# Shaping a minibinder against an antibiotic biosynthesis monooxygenase

The starting design is an 88-residue minibinder that lays three strands and nearby loops against its target, an antibiotic biosynthesis monooxygenase from Pseudomonadota.

Target sequence, possibly one domain of the protein: MSATVQVIDLIETESLDDAEAMWRAVCGFLATQPGFLSGELLNTFQSIHPKGDYKFTSCCQWESDAAWQAARQAARENPELALRLRSRKAVFTAFKAELADGCGYQGSRGALDTMVLVDVIRLDEAQMAGYAAMWGCANAYMRTKPGYVGASLYRTLDLGNPIKFINLAEWESTEVFFAALDTPEFMAIIGPYKDDFSLYLSSKRTQVASAALAEAK

Starting binder: MRRRRRSFFIETIDAELPGAGRNRLKIPLSDLKGRSRLEEFYAFVSFEGRRLRPAPASVEDDVITLEPDNSRERARKARVILLYFVDD

All structures and outcomes here are computed, and none has been checked by experiment.

Binder F8, I10, F44, L52, I81 and L83 cover a largely nonpolar surface around target F178, L181 and M187. Binder E40, Y42 and F85 meet target I48 and H49, and salt bridges lie around the rim. Every swap below is in the binder, and each candidate is built on the best design so far and compared with it.

## The helix around target E175

With R79K, the complex is predicted to form about as readily as before. Binder R79 sits on a strand and makes a salt bridge with target E175. Lysine keeps both the positive charge and the bridge, which probably explains the tie. The starting design stays in place.

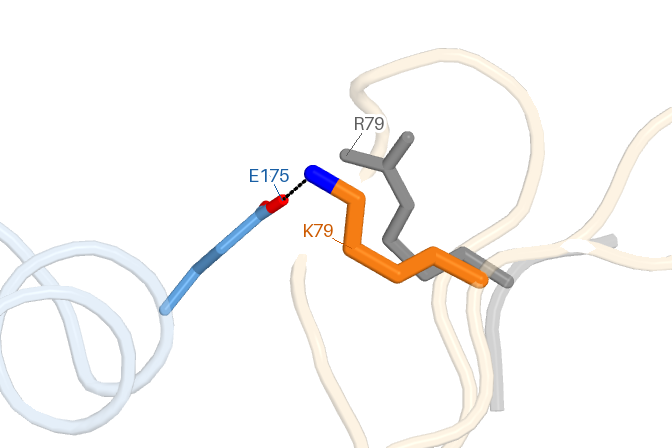
R79K beside target E175, with the old side chain in gray, the new one in orange and target residues in blue. Here and below, any dashes link polar atoms that lie close in one sampled model; only those that persist from model to model count as bonds in the text.

L52A greatly weakens predicted binding. From its loop, binder L52 rests against target T174, E175 and F178, whereas the alanine variant yields no reliable model of the complex. A lone methyl group is probably too short to cover this patch of helix. Leucine stays.

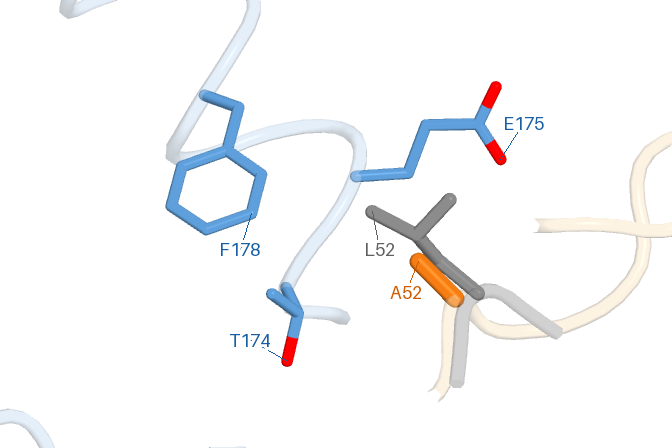
L52A with target T174, E175 and F178.

## Target H49 and the acidic loop at D195

Y42S makes for a much worse binder in the prediction. Binder Y42, on a strand, lies against target I48 and hydrogen-bonds to the backbone of target H49. With serine, the binder cannot be placed with confidence. Serine still has a hydroxyl, but presumably lacks the reach and packing surface that the ring provides. The swap is dropped.

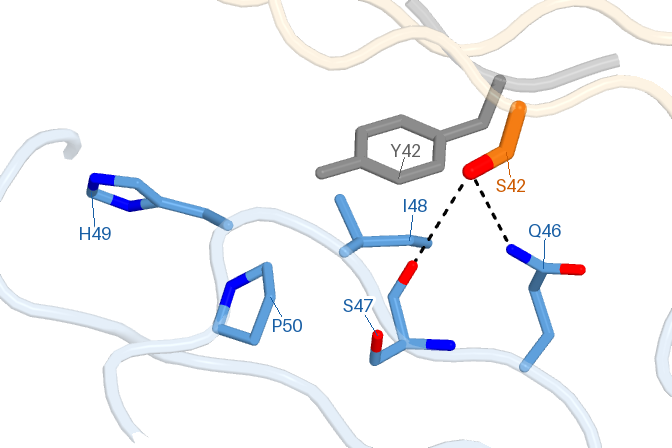
Y42S beside the target stretch from Q46 to P50.

The R6L variant is predicted to bind the target better. Binder R6, on the first strand, leans on target D195 without forming a salt bridge. Leucine keeps that contact, and its backbone now hydrogen-bonds to the same aspartate. A shorter, less flexible side chain may help the strand settle there. Although the bridge from binder R79 to target E175 disappears, this becomes the best design so far.

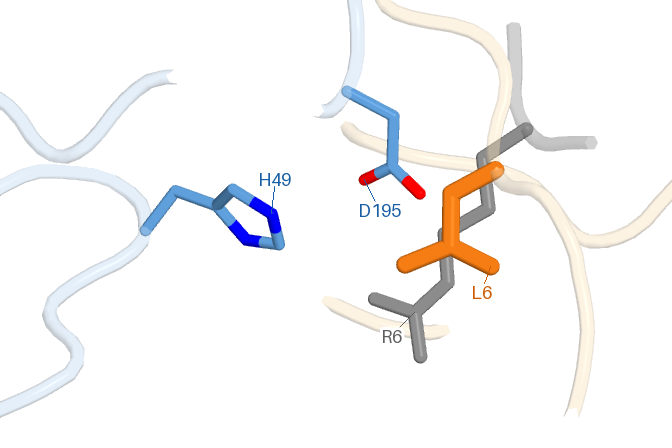
R6L with target H49 and D195.

## Across the binder's sheet

With I10E+Y42R+R51H, the complex is expected to form far less readily. Binder I10 had packed against target F178, L181 and D182, Y42 had held target I48 and H49, and the binder's loop residue R51 had made a salt bridge and a hydrogen bond with target D113. The variant has no dependable bound arrangement.

Each swap is a plausible cause. Glutamate brings negative charge to a greasy patch beside an aspartate, arginine replaces the tyrosine's ring and hydroxyl, and histidine is shorter than arginine and mostly uncharged. Their effects cannot be separated, and none is kept.

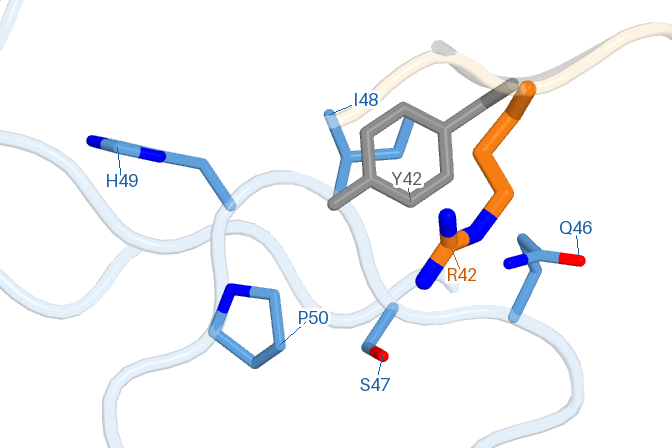
Y42R laid onto the earlier design's pose, beside target residues Q46 to P50.

R79K+I81V+L82I greatly strengthens predicted binding. All three positions lie on one binder strand. K79 restores the salt bridge to target E175, V81 touches target F178 as isoleucine did, and position 82 has no lasting target contact before or after. Elsewhere, binder R5 gains a bridge to target D195, binder F8 reaches target I190, and binder L83 reaches target I48.

These scattered gains suggest that the whole sheet seats a little differently. No single swap can take the credit, and R79K alone was neutral in the starting design. All three are carried forward with R6L.

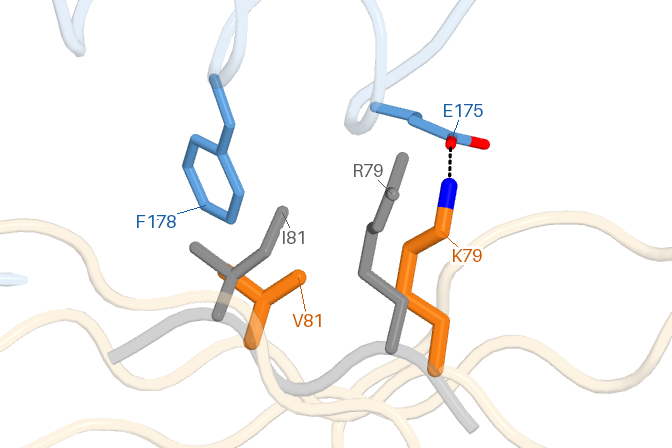
I81V and R79K with target E175 and F178.

## The aromatic contacts at target F197 and I48

F8L makes for a worse binder in the model. On the first strand, binder F8 spans target L181, M187, I190 and F197. Leucine reaches only L181 and M187, and binder Y42 also loses touch with target S47. Being nonpolar seems insufficient here, since the smaller side chain leaves part of the pocket uncovered. Phenylalanine stays.

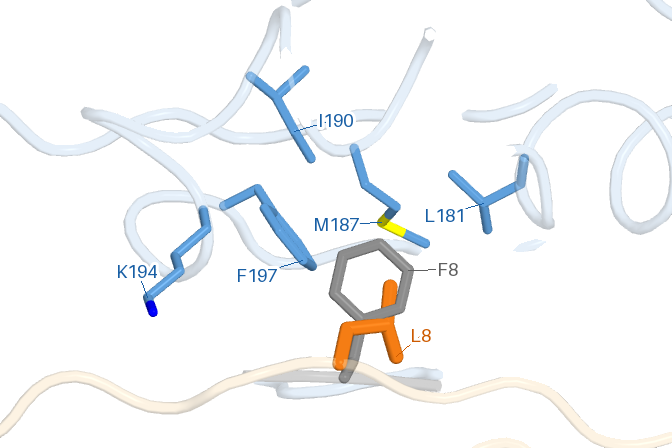
F8L among target L181, M187, I190, K194 and F197.

The Y42F variant is predicted to bind the target far worse. In the best design so far, binder Y42 packs against target S47 and I48 and bonds to the backbone of H49. Phenylalanine removes only the hydroxyl, yet no convincing complex emerges. Together with the serine result, this suggests that the site needs both the ring and the hydroxyl at its tip. Tyrosine is retained.

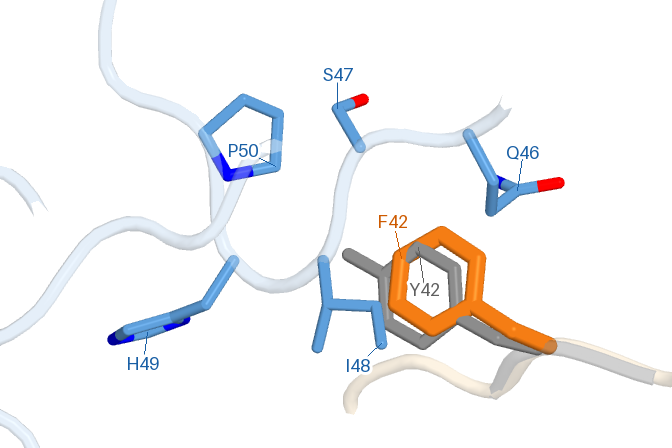
Y42F laid onto the earlier design's pose, beside target residues Q46 to P50.

## The strand at target F45 and Q46

With P54I, the complex is predicted to form less readily. Binder P54 sits in a loop against target F45 and Q46, and isoleucine keeps only the Q46 contact. Binder T12 gains hydrogen bonds to target D182, but binder R5, S7 and F8 lose their contacts with target D195, K194 and L181, respectively. Proline's ring restricts the backbone, so replacing it may alter the loop and shift the binder. The swap is set aside.

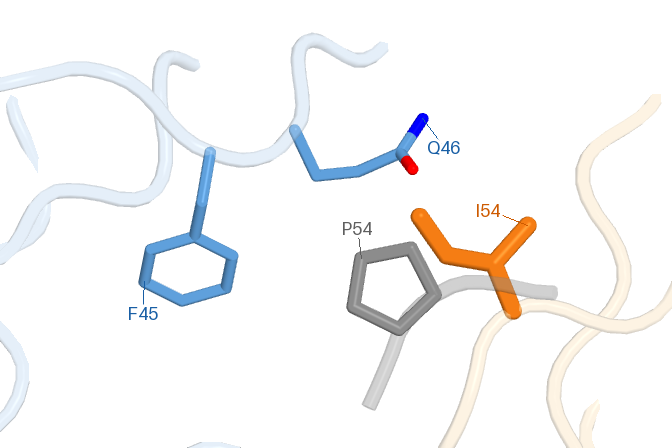
P54I with target F45 and Q46.

P54S sharply weakens modelled binding. Serine trades proline's packing on target F45 and Q46 for a hydrogen bond to Q46, and the backbone of binder L52 gains one to target E175. Meanwhile, binder R5 loses target D195, binder F8 loses target I190, and binder Y42 loses target S47. The new bonds apparently cannot make up for a compact, rigid ring that fits this strand. Proline stays.

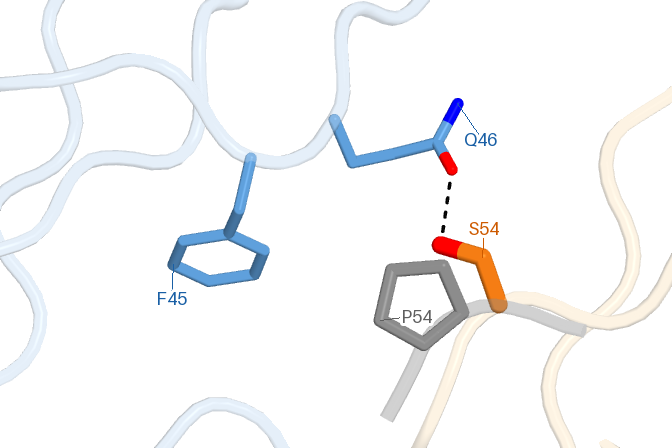
P54S with target F45 and Q46.

## Target K194 and the nearby H49 loop

L6R+L38I+D88E makes for a much worse predicted binder. Back at binder position 6, arginine only grazes target H49, K194 and D195, without the backbone hydrogen bond seen with leucine. Binder S7 also loses its bond to target K194. In the binder's loops, position 38 remains without a steady target contact, and E88 keeps the bridge that D88 made to target K194.

The earlier gain from R6L makes its reversal the likeliest cause, though the other swaps may contribute. None is carried forward.

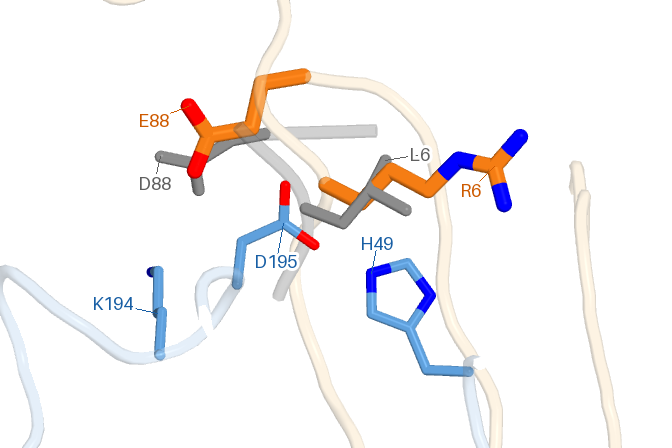
L6R and D88E with target H49, K194 and D195.

The Y42N variant is expected to bind the target much worse. Asparagine still touches target I48, but it hydrogen-bonds to the backbone of target S47 instead of H49. Binder F8 loses target I190, and binder D88 loses its bridge to target K194. A short polar side chain can find a partner here, but seemingly cannot stand in for tyrosine's reach and bulk. The swap is dropped.

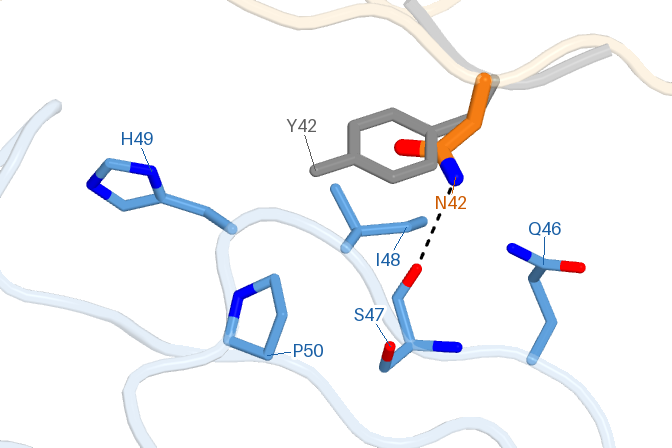
Y42N beside the target stretch from Q46 to P50.

## The helix face around target F178

With L52M+V63T+R76E, the complex is predicted to form about as readily. Binder M52 keeps leucine's contacts with target E175 and F178 but misses T174. Binder positions 63, on a strand, and 76, in a loop, make no lasting target contact in either form.

Binder F44 picks up target T174 and I48, and binder T12 bonds to target D182, while binder R5, S7 and F8 lose target D195, K194 and I190, respectively. Gains and losses may roughly cancel. The best design so far is unchanged.

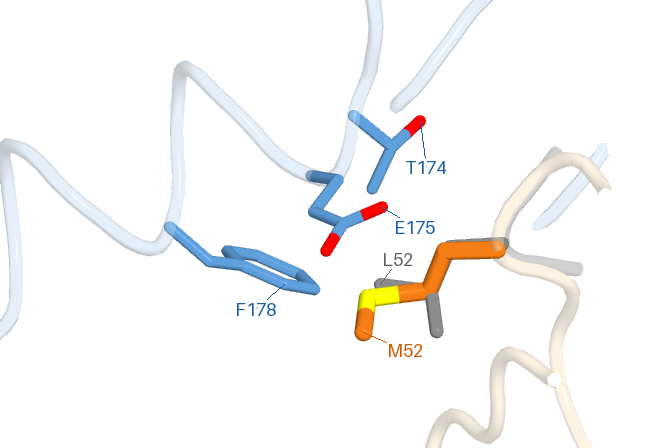
L52M with target T174, E175 and F178.

R2P+L52M+L83V weakens predicted binding. Binder R2, in the N-terminal loop, only brushed target P192, and proline makes no steady contact. Binder M52 again misses target T174, while binder V83 retains leucine's contacts with target I48 and F178. Binder F8, T12 and F44 gain contacts, but the polar links from binder R5, S7 and D88 to target D195 and K194 are lost.

Since L52M also appeared in a neutral candidate, R2P or L83V may be responsible, but the contacts do not settle which. All three are discarded.

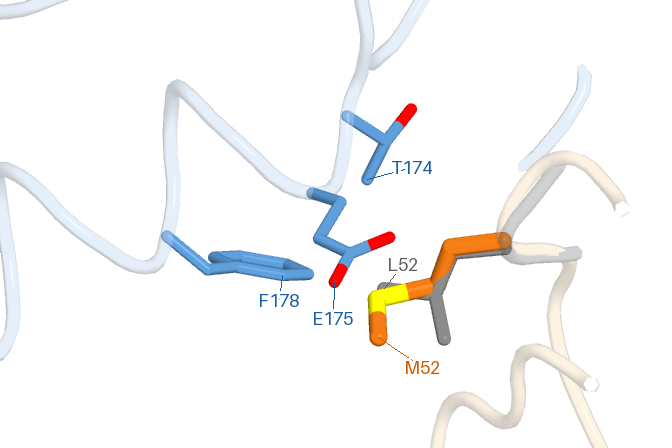
L52M shown against target T174, E175 and F178.

I10R makes for a far worse binder in the prediction. Binder I10 packs from the first strand against target F178, L181 and D182, and with arginine no trustworthy complex is found. Pairing with D182 might look attractive, but the position also faces two nonpolar side chains, where burying a charge is probably costly. That reading also fits the earlier candidate containing I10E. Isoleucine stays.

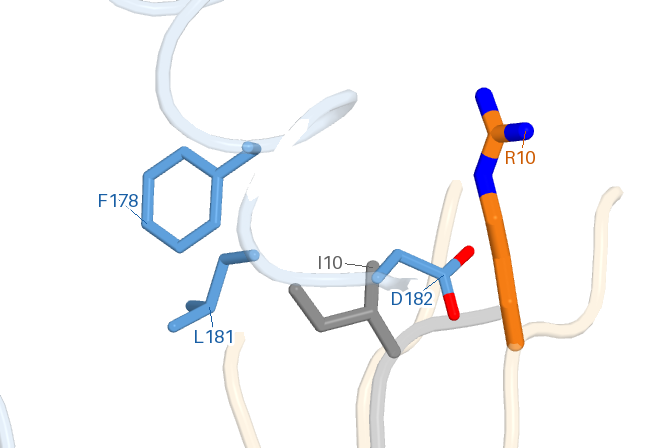
I10R with target F178, L181 and D182.

## The whole interface

The best design overall carries R6L+R79K+I81V+L82I. It is predicted to bind far better than the starting design, with a confidently modelled interface.

Its sequence: MRRRRLSFFIETIDAELPGAGRNRLKIPLSDLKGRSRLEEFYAFVSFEGRRLRPAPASVEDDVITLEPDNSRERARKAKVVILYFVDD

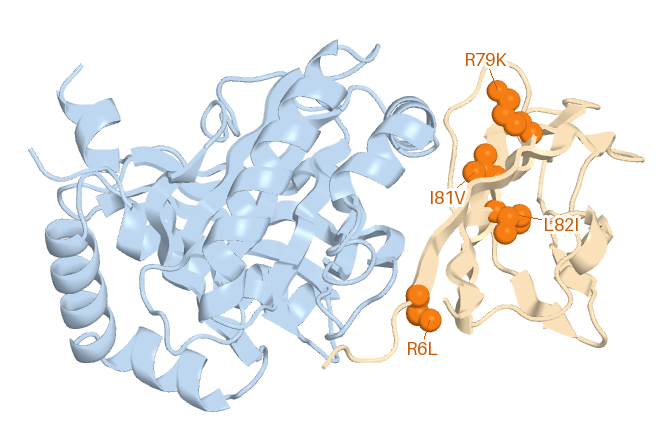
The final complex, with the target in pale blue, the binder in pale orange and side chains that differ from the start as orange spheres.

The predictions favor a nonpolar core on the binder: a large aromatic at position 8 for the pocket of target L181, M187, I190 and F197, isoleucine at 10 against target F178 and L181, and leucine or perhaps methionine at 52 by the T174–F178 helix. Binder F44, V81, L83 and F85 complete this surface, though none was varied alone. Two positions look especially specific: tyrosine at 42, reaching the backbone of target H49, and proline at 54, against target F45 and Q46.

At the rim, the models favor leucine over arginine at binder position 6, where the backbone bonds to target D195. The best design also pairs binder K79 with target E175, binder R3 and R5 with target D195 and D196, and binder S7 and D88 with target K194. The changes to avoid are shrinking binder positions 8 or 52, putting a charge at 10, and replacing Y42 or P54, even when the replacement offers a new hydrogen bond.